# Nanobody design against a DUF4325 domain-containing protein

The target was a DUF4325 domain-containing protein from Burkholderiales, and the sequence used may cover just one of its domains.

Target sequence: MVNIHIKDLVPSASSYADGEVIFKLISEKVAAGEDVVVSFKEIPATPSAFINSAFVRLLEVTSIQNIQQHLKIVDSTKFINDLIKSRLLFASTRH

The binder was a nanobody (VHH), numbered here sequentially along its chain rather than by an antibody scheme.

Starting nanobody: QVQLQESGGGLVQPGGSLRLSCAASGSTSNIVLMGWYRQVPGKERELVATIDNDGRTDFADSARGRFTISRGNAKNTVYLQMNNLKPEDTAVYYCWSISRGRRYTKTWGQGTQVTVSS

Co-folded model of the target and the binder:
């Protein structure tokens, strides 16, 4: 199991490039079926650009089912949770 | 514990090149990602480039095509080759690393000044 605290690793969780750092740390582990916990502690808001690069991009390397089963988002606001869920579901159905 | 030491900054004319170096010491076997940020006075630090242990690289749009990032033979040194430098590349450049342990942690270097002016 891998634990990521976003605040500790990227300055503000505010850009596509910031999200790519998170993606690089989690993508192979989630794709291999390892449980990954990502905490939004001390991050009250984030733009969709960050969500897209960190999490939605996982659809490039694994299935939505595998993401839902192995990626856990914690310490996040309801808004952030809903944004991640809706962006993932929308992106997974666009084909 | 990881310590990072940058070098290679300086003054250069527009269109010129610089090569920044970052030497890591301490618990370097735990490093999983290294890279460079830069900071213009009055602005937030922005990511420039990353390199992982497998040599995979990523770049910010502002650096893509002009900068390259590489690792030294001993893998404790990272280089940023900056070509075709522009005045807007003027900033303090910080090496950084992410190490794995009980949790992932990030370490910054002290920074090296790059100034691009005629």
């Amino acid at each position: 199991m891998v634990n990521i605290h976003i605040k500790d690793l990227v300055p503000s969780a505010s850009s596509y490039a910031d999200g790519e750092v998170i993606f690089k740390l989690i993508s192979e582990k989630v794709a291999a079926g390892e449980d990954v916990v990502v905490s939004f502690k001390e991050i009250p808001a984030t733009p969709s650009a960050f969500i897209n690069s960190a999490f939605v991009r996982l659809l490039e390397v694994t299935s939505i089912q595998n993401i839902q089963q192995h990626l856990k988002i914690v310490d996040s606001t309801k808004f952030i949770n809903d944004l991640i869920k809706s962006r993932l579901l929308f992106a997974s159905t666009r084909h | 514990q990881v310590q990072l030491q940058e070098s290679g900054g300086g003054l250069v004319q527009p269109g010129g090149s610089l090569r920044l170096s970052c030497a890591a010491s301490g618990s370097t076997s735990n490093i999983v990602l290294m890279g460079w940020y830069r900071q213009v006075p009055g602005k937030e630090r922005e990511l420039v480039a990353t390199i992982d242990n497998d040599g995979r690289t990523d770049f910010a749009d502002s650096a893509r095509g002009r900068f390259t990032i590489s690792r030294g033979n001993a893998k404790n040194t990272v280089y940023l080759q900056m070509n075709n430098l522009k005045p807007e590349d003027t900033a303090v450049y910080y090496c950084w690393s992410i190490s794995r342990g009980r949790r992932y942690t990030k370490t910054w270097g002290q920074g090296t000044q790059v100034t691009v002016s005629s």

The site on the target spanned a strand (V2 to H5), a helical turn (D8, L9), a loop (V10 to S12) and a helix running through A17, D18, E20, V21, K24 and L25. At the outset, the nanobody's CDR3 lay across the strand and the neighboring leucines, while framework and CDR2 residues met the loop and helix.

All structures were computed, and every change in binding reflects how a structure prediction model rated that variant's interface, not a measurement. Each step applied replacements to the current lead, the best design up to that point, and was compared with it.

## 1. T105V

T105V left predicted affinity about the same. Threonine at this CDR3 position only grazed target L9, and so did valine. Exchanging a hydroxyl for a methyl group probably mattered little with so little contact. The starting design remained the current lead.

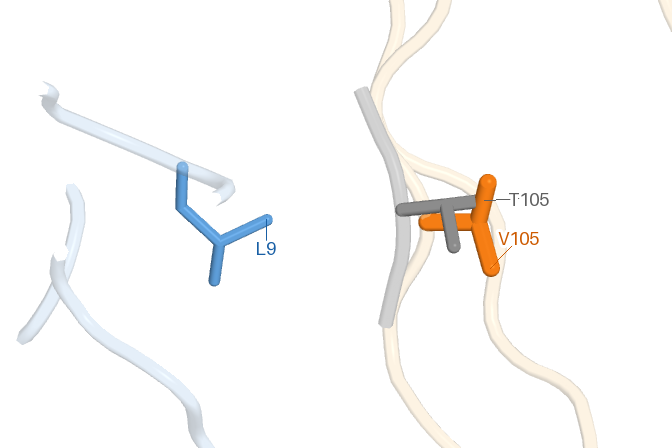
Close-up of T105V near target L9, with the old side chain in gray, the new one in orange and target residues in blue. Each close-up shows one of several predicted models, with close polar atoms joined by dashes; only those that persist from model to model count as bonds in the text.

## 2. R56H

With R56H, computed binding was essentially unchanged. The CDR2 arginine had skimmed target K24 and E28, whereas the shorter histidine skimmed only K24. Neither engaged the helix closely, which suggested a peripheral position, and the replacement was not kept.

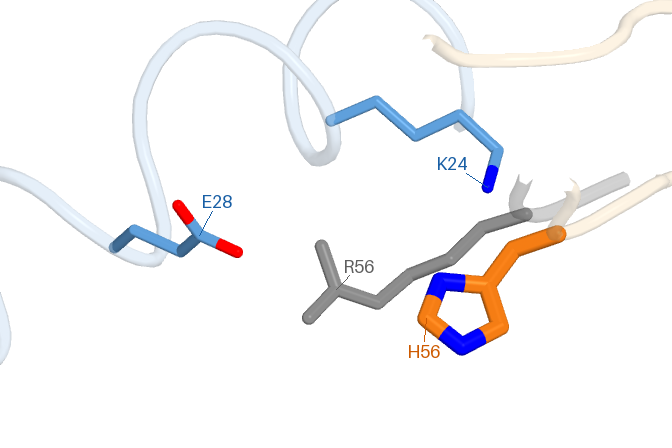
Close-up of R56H with target K24 and E28.

## 3. V32W

V32W underperformed in silico by a wide margin. The CDR1 valine had made only slight contact with target L25, and the tryptophan variant could not be placed reliably on the target. A light contact need not mean spare room, and the bulky indole may have crowded the helix or disturbed CDR1. Valine stayed.

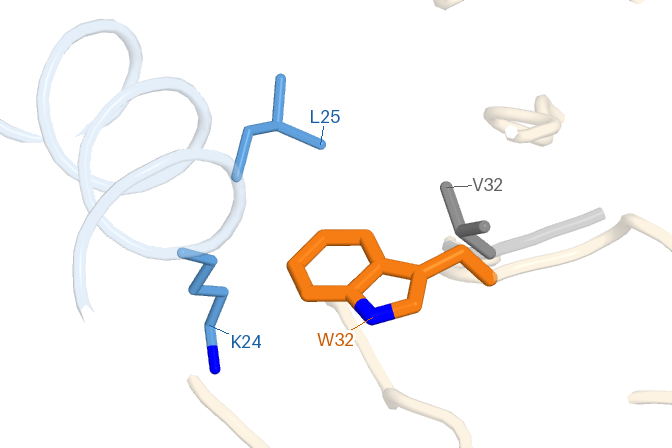
Close-up of V32W with target K24 and L25.

## 4. L33F

Predicted affinity fell sharply with L33F. Leucine in CDR1 had rested against target V21, but with phenylalanine the model found no dependable binding arrangement. Both residues are hydrophobic, so the size and rigidity of the ring were the likelier problem. The replacement was dropped.

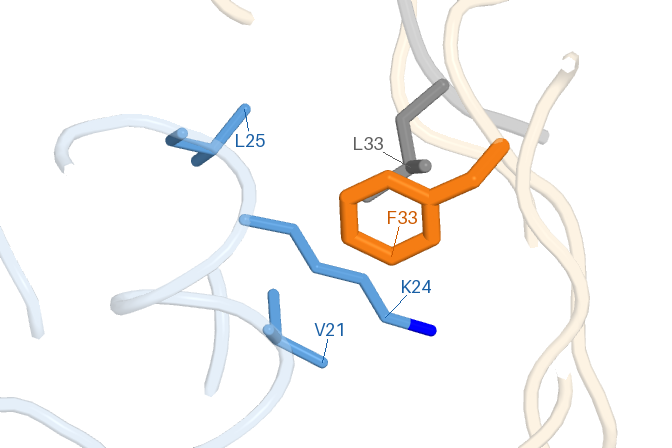
Close-up of L33F with target V21, K24 and L25.

## 5. I98F/K106Y

The double replacement I98F/K106Y ranked far worse. In CDR3, I98 had nestled against target L9 and L25, while K106 lay along L9 and hydrogen-bonded to its backbone. The variant's placement was too uncertain to read new contacts from. Added rings may have overfilled the space around L9, but the loss could not be assigned to either change, and neither was kept.

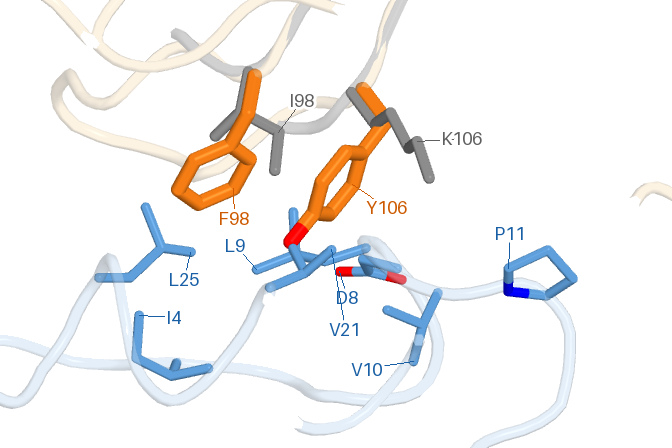
Close-up of I98F/K106Y laid onto the earlier design's pose, with target residues including L9, V10, V21 and L25.

## 6. Y104H

For Y104H, the predicted effect was strongly negative. The CDR3 tyrosine had covered a hydrophobic patch formed by target V2, I4, L9 and L25, and no trustworthy complex emerged with histidine. Its smaller, more polar ring was probably a poor match for these aliphatic side chains. The current lead kept tyrosine.

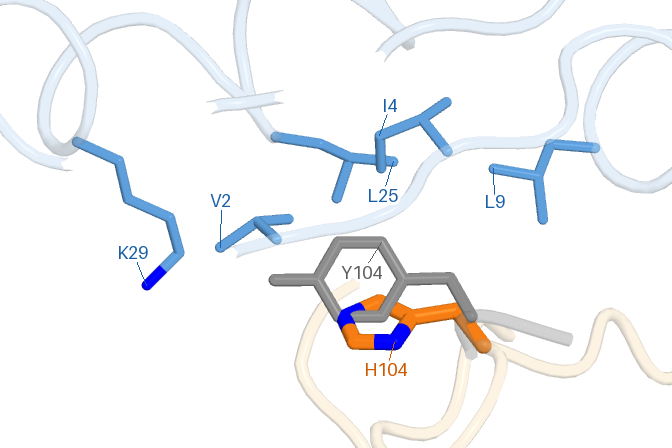
Close-up of Y104H laid onto the earlier design's pose, with target V2, I4, L9, L25 and K29.

## 7. I98M

Computed binding went down steeply with I98M. Isoleucine had bridged target L9 and L25, whereas the methionine variant lacked a reliable docking position. Methionine is similarly nonpolar but longer and more flexible, so the site seemed to depend on isoleucine's compact, branched shape. The replacement was discarded.

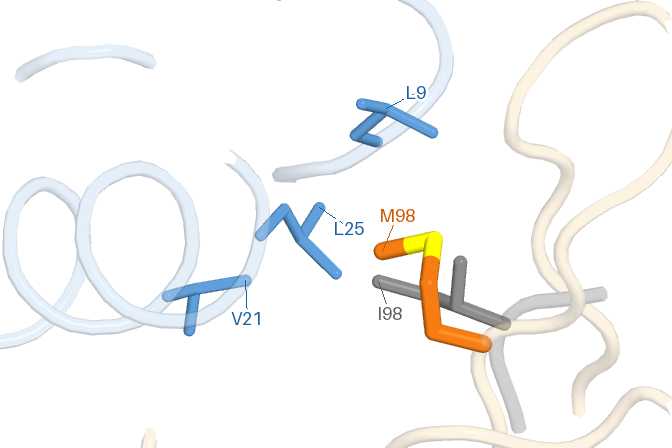
Close-up of I98M with target L9, V21 and L25.

## 8. L33E

L33E ranked much worse than the current lead. It put a carboxylate where leucine had touched target V21, and the model no longer settled on a convincing complex. A charge beside a nonpolar surface is costly to shield from water, and nearby target K24 apparently did not compensate. Leucine was retained.

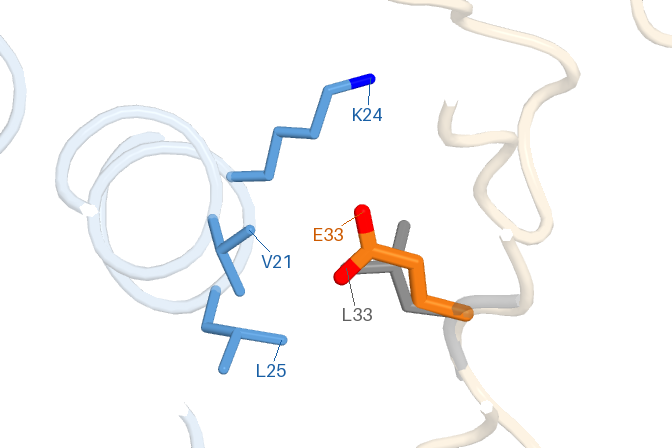
Close-up of L33E laid onto the earlier design's pose, with target V21, K24 and L25.

## 9. D58I

Predicted affinity rose with D58I. The CDR2 aspartate had formed a salt bridge with target K24, but it also sat close to the like-charged E20. Isoleucine gave up the salt bridge and lay against A17, E20 and V21 on the target helix. Elsewhere, nanobody K106 gained contact with target D8, and nanobody W108 with target P11.

Removing the repulsion and covering nonpolar helix surface probably outweighed the lost ion pair. This variant became the current lead.

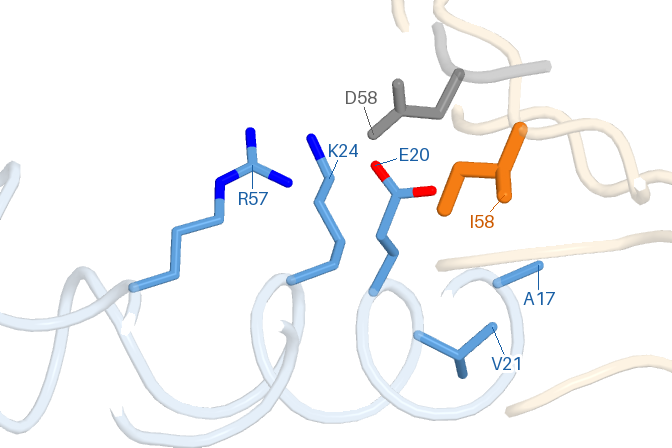
Close-up of D58I with target residues including A17, E20, V21 and K24.

## 10. L33K/Y104F

L33K/Y104F sent computed binding far down. In the current lead, L33 leaned on target K24, and Y104 still covered target V2, I4, L9 and L25. The variant had no credible placement. Lysine may have been repelled by K24, and phenylalanine lacked tyrosine's hydroxyl, but their effects could not be separated. Both were set aside.

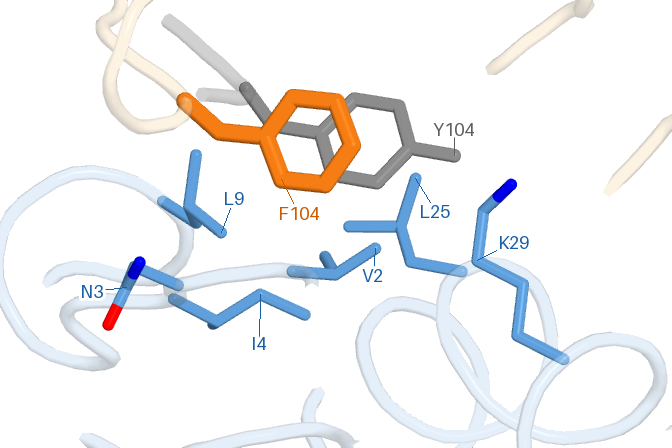
Close-up of Y104F, from the L33K/Y104F variant, with target residues including V2, I4, L9 and L25.

## 11. Y104W

Y104W outperformed the current lead in silico. Like tyrosine, tryptophan contacted target V2, I4 and L25, but it reached K29 in place of L9. Nanobody K106 gained a backbone-to-backbone hydrogen bond with target D8, while nanobody I58 lost contact with target A17 and V21.

The broad indole probably covered the hydrophobic patch more fully, consistent with the poor showing of the smaller histidine. Y104W was carried forward with D58I.

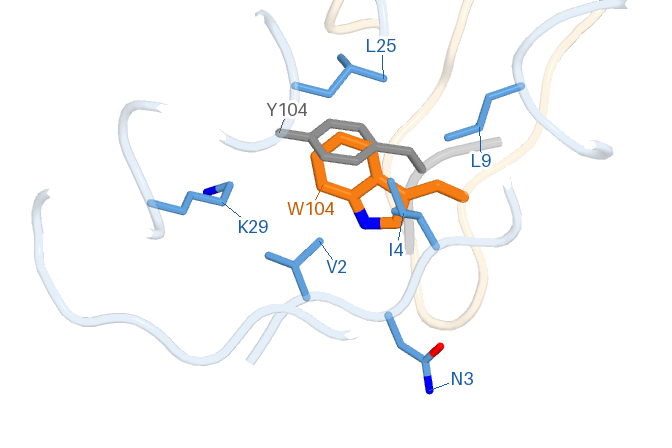
Close-up of Y104W with target residues including V2, I4, L9, L25 and K29.

## 12. R102P/K106A

The predicted effect of R102P/K106A was positive. At CDR3 position 102, arginine and proline both just brushed target N3. K106 had hydrogen-bonded to the backbones of target K7 and D8 and touched D8, L9 and V10, whereas alanine kept only the L9 contact.

Nanobody W104 gained a backbone-to-backbone hydrogen bond with target N3, and nanobody I58 returned to target A17 and V21. The framework lost hydrogen bonds from Y37 to target D18 and from E44 to target S12, along with R45's contact with target P11.

Proline may have stiffened CDR3, or alanine may have let it sit closer to the strand, but neither replacement was tested alone. Both entered the current lead.

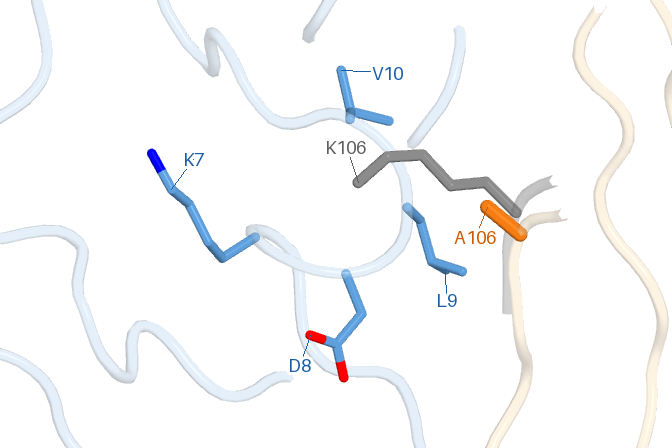
Close-up of K106A, from the R102P/K106A variant, with target K7, D8, L9 and V10.

## 13. A106G

A106G ranked worse. Alanine's methyl group had rested on target L9, while glycine made only glancing contact with D8 and L9. Nanobody L33 gained contact with target V21 and nanobody R56 was no longer close to target K24, but nanobody Y37 lost its contact with target P11. Losing the methyl and loosening the backbone were plausible costs, and alanine stayed.

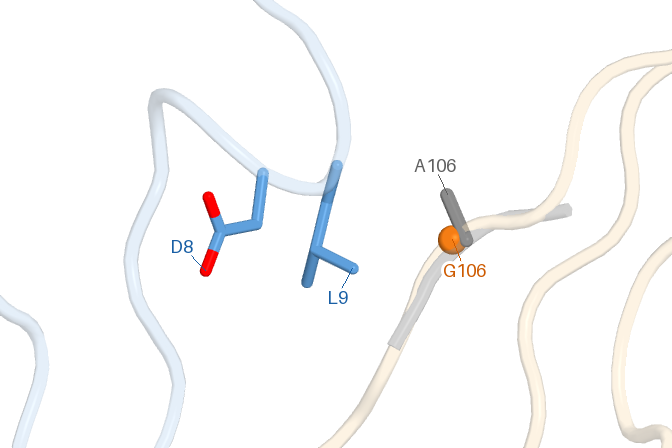
Close-up of A106G with target D8 and L9.

## 14. I98L/P102L

With I98L/P102L, predicted affinity dropped a long way. Leucine at 98 still met target L9 and L25, while leucine at 102 had no consistent contact, losing proline's light touch on target N3. Nanobody R103 lost its hydrogen bond to target H5, and nanobody I58 lost target A17. The framework hydrogen bonds to target D18 and S12 returned, and nanobody L33 met target K24.

These contacts did not readily explain so large a fall. Either replacement could have altered the shape of CDR3, and neither was kept.

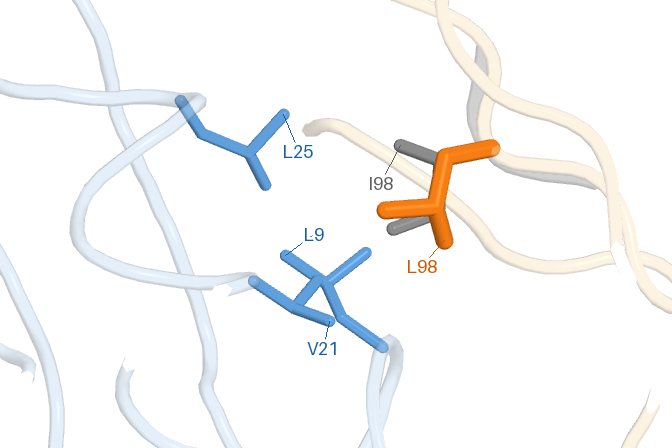
Close-up of I98L, from the I98L/P102L variant, with target L9, V21 and L25.

## 15. L33D

Computed binding went down with L33D. Leucine in the current lead lightly touched target V21, K24 and L25, whereas aspartate formed a salt bridge with K24. The framework regained contacts with target D18, S12 and P11, and nanobody R56 was no longer near K24, but nanobody I58 lost target A17.

Together with the phenylalanine and glutamate results, this suggested that a medium-sized aliphatic residue suited the position better than either a ring or an acid. The current lead was unchanged.

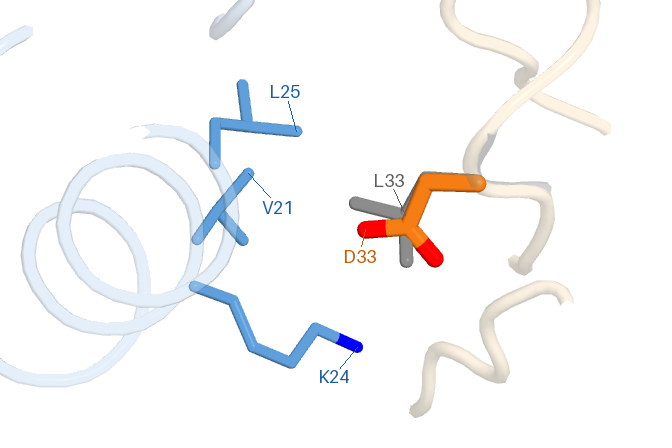
Close-up of L33D with target V21, K24 and L25.

## 16. R56D

R56D made no clear difference to predicted affinity. Arginine had sat near the like-charged target K24, and aspartate turned that pairing into a salt bridge. As with histidine earlier, the position seemed to matter little, perhaps because water screens charges at the rim of an interface. Arginine was retained.

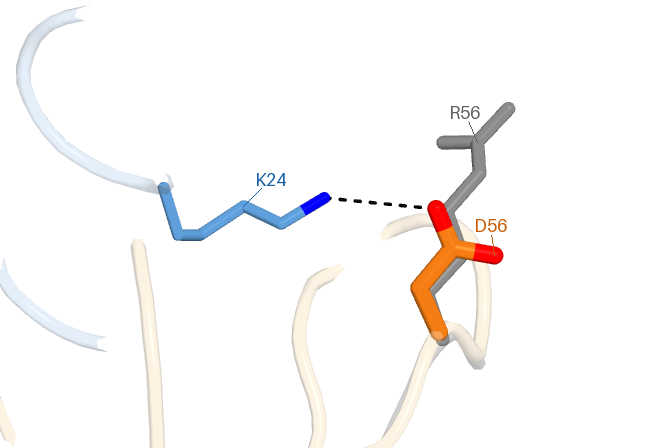
Close-up of R56D with target K24.

## 17. I58V/I98S

I58V/I98S underperformed heavily in silico. I58 had covered target A17, E20 and V21, and I98 had spanned target L9 and L25. With both shortened, the model could not dock the nanobody with any certainty. A small polar serine between leucines was a plausible cause, though valine's share was unknown. Neither was adopted.

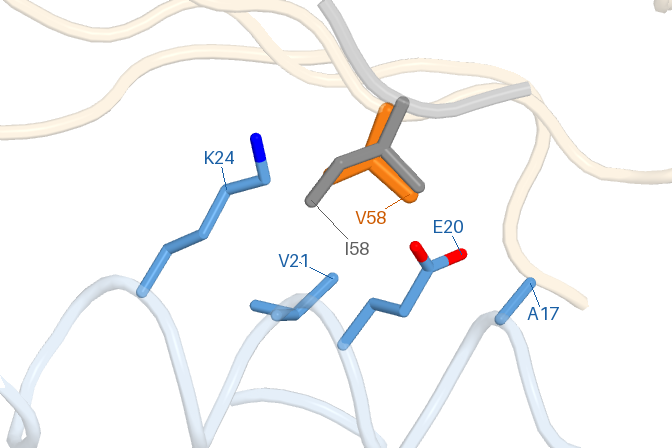
Close-up of I58V, from the I58V/I98S variant, with target A17, E20, V21 and K24.

## The best design and what the target wants

The best design came from step 12 and carried D58I/R102P/Y104W/K106A. It ranked far better than the start, and its interface was predicted with confidence.

Final nanobody: QVQLQESGGGLVQPGGSLRLSCAASGSTSNIVLMGWYRQVPGKERELVATIDNDGRTIFADSARGRFTISRGNAKNTVYLQMNNLKPEDTAVYYCWSISRGPRWTATWGQGTQVTVSS

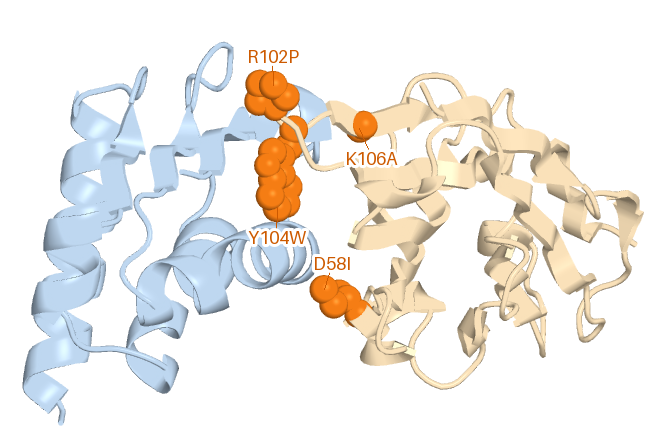
The whole final complex, with the target in pale blue, the nanobody in pale orange and side chains that differ from the start as orange spheres.

The predictions favored well-fitted hydrophobic cover of the target's strand and helix. They preferred a large aromatic, tryptophan, at nanobody position 104 over target V2, I4, L9 and L25. Isoleucine was favored at 98, between target L9 and L25, and at 58, against target A17, E20 and V21. Alanine at 106 beside target L9 was favored together with proline at 102.

Other modelled contacts were not tested by replacement. Nanobody R103 paired with target H5 and D8, D52 with target K24, and W96 with target L9 and V21. In the framework, Y37 and W108 met target P11, and L47 met target A17.

The predictions argued against bulky rings at nanobody positions 32 and 33, acids at 33 and 58, histidine at 104 and glycine at 106. Every variant that replaced I98 ranked far worse, though only methionine was tested alone. Positions 56 and 105 were indifferent to the replacements tried. New salt bridges to target K24 brought no predicted gain, so the computed results favored nonpolar fit over added charge pairs along this helix.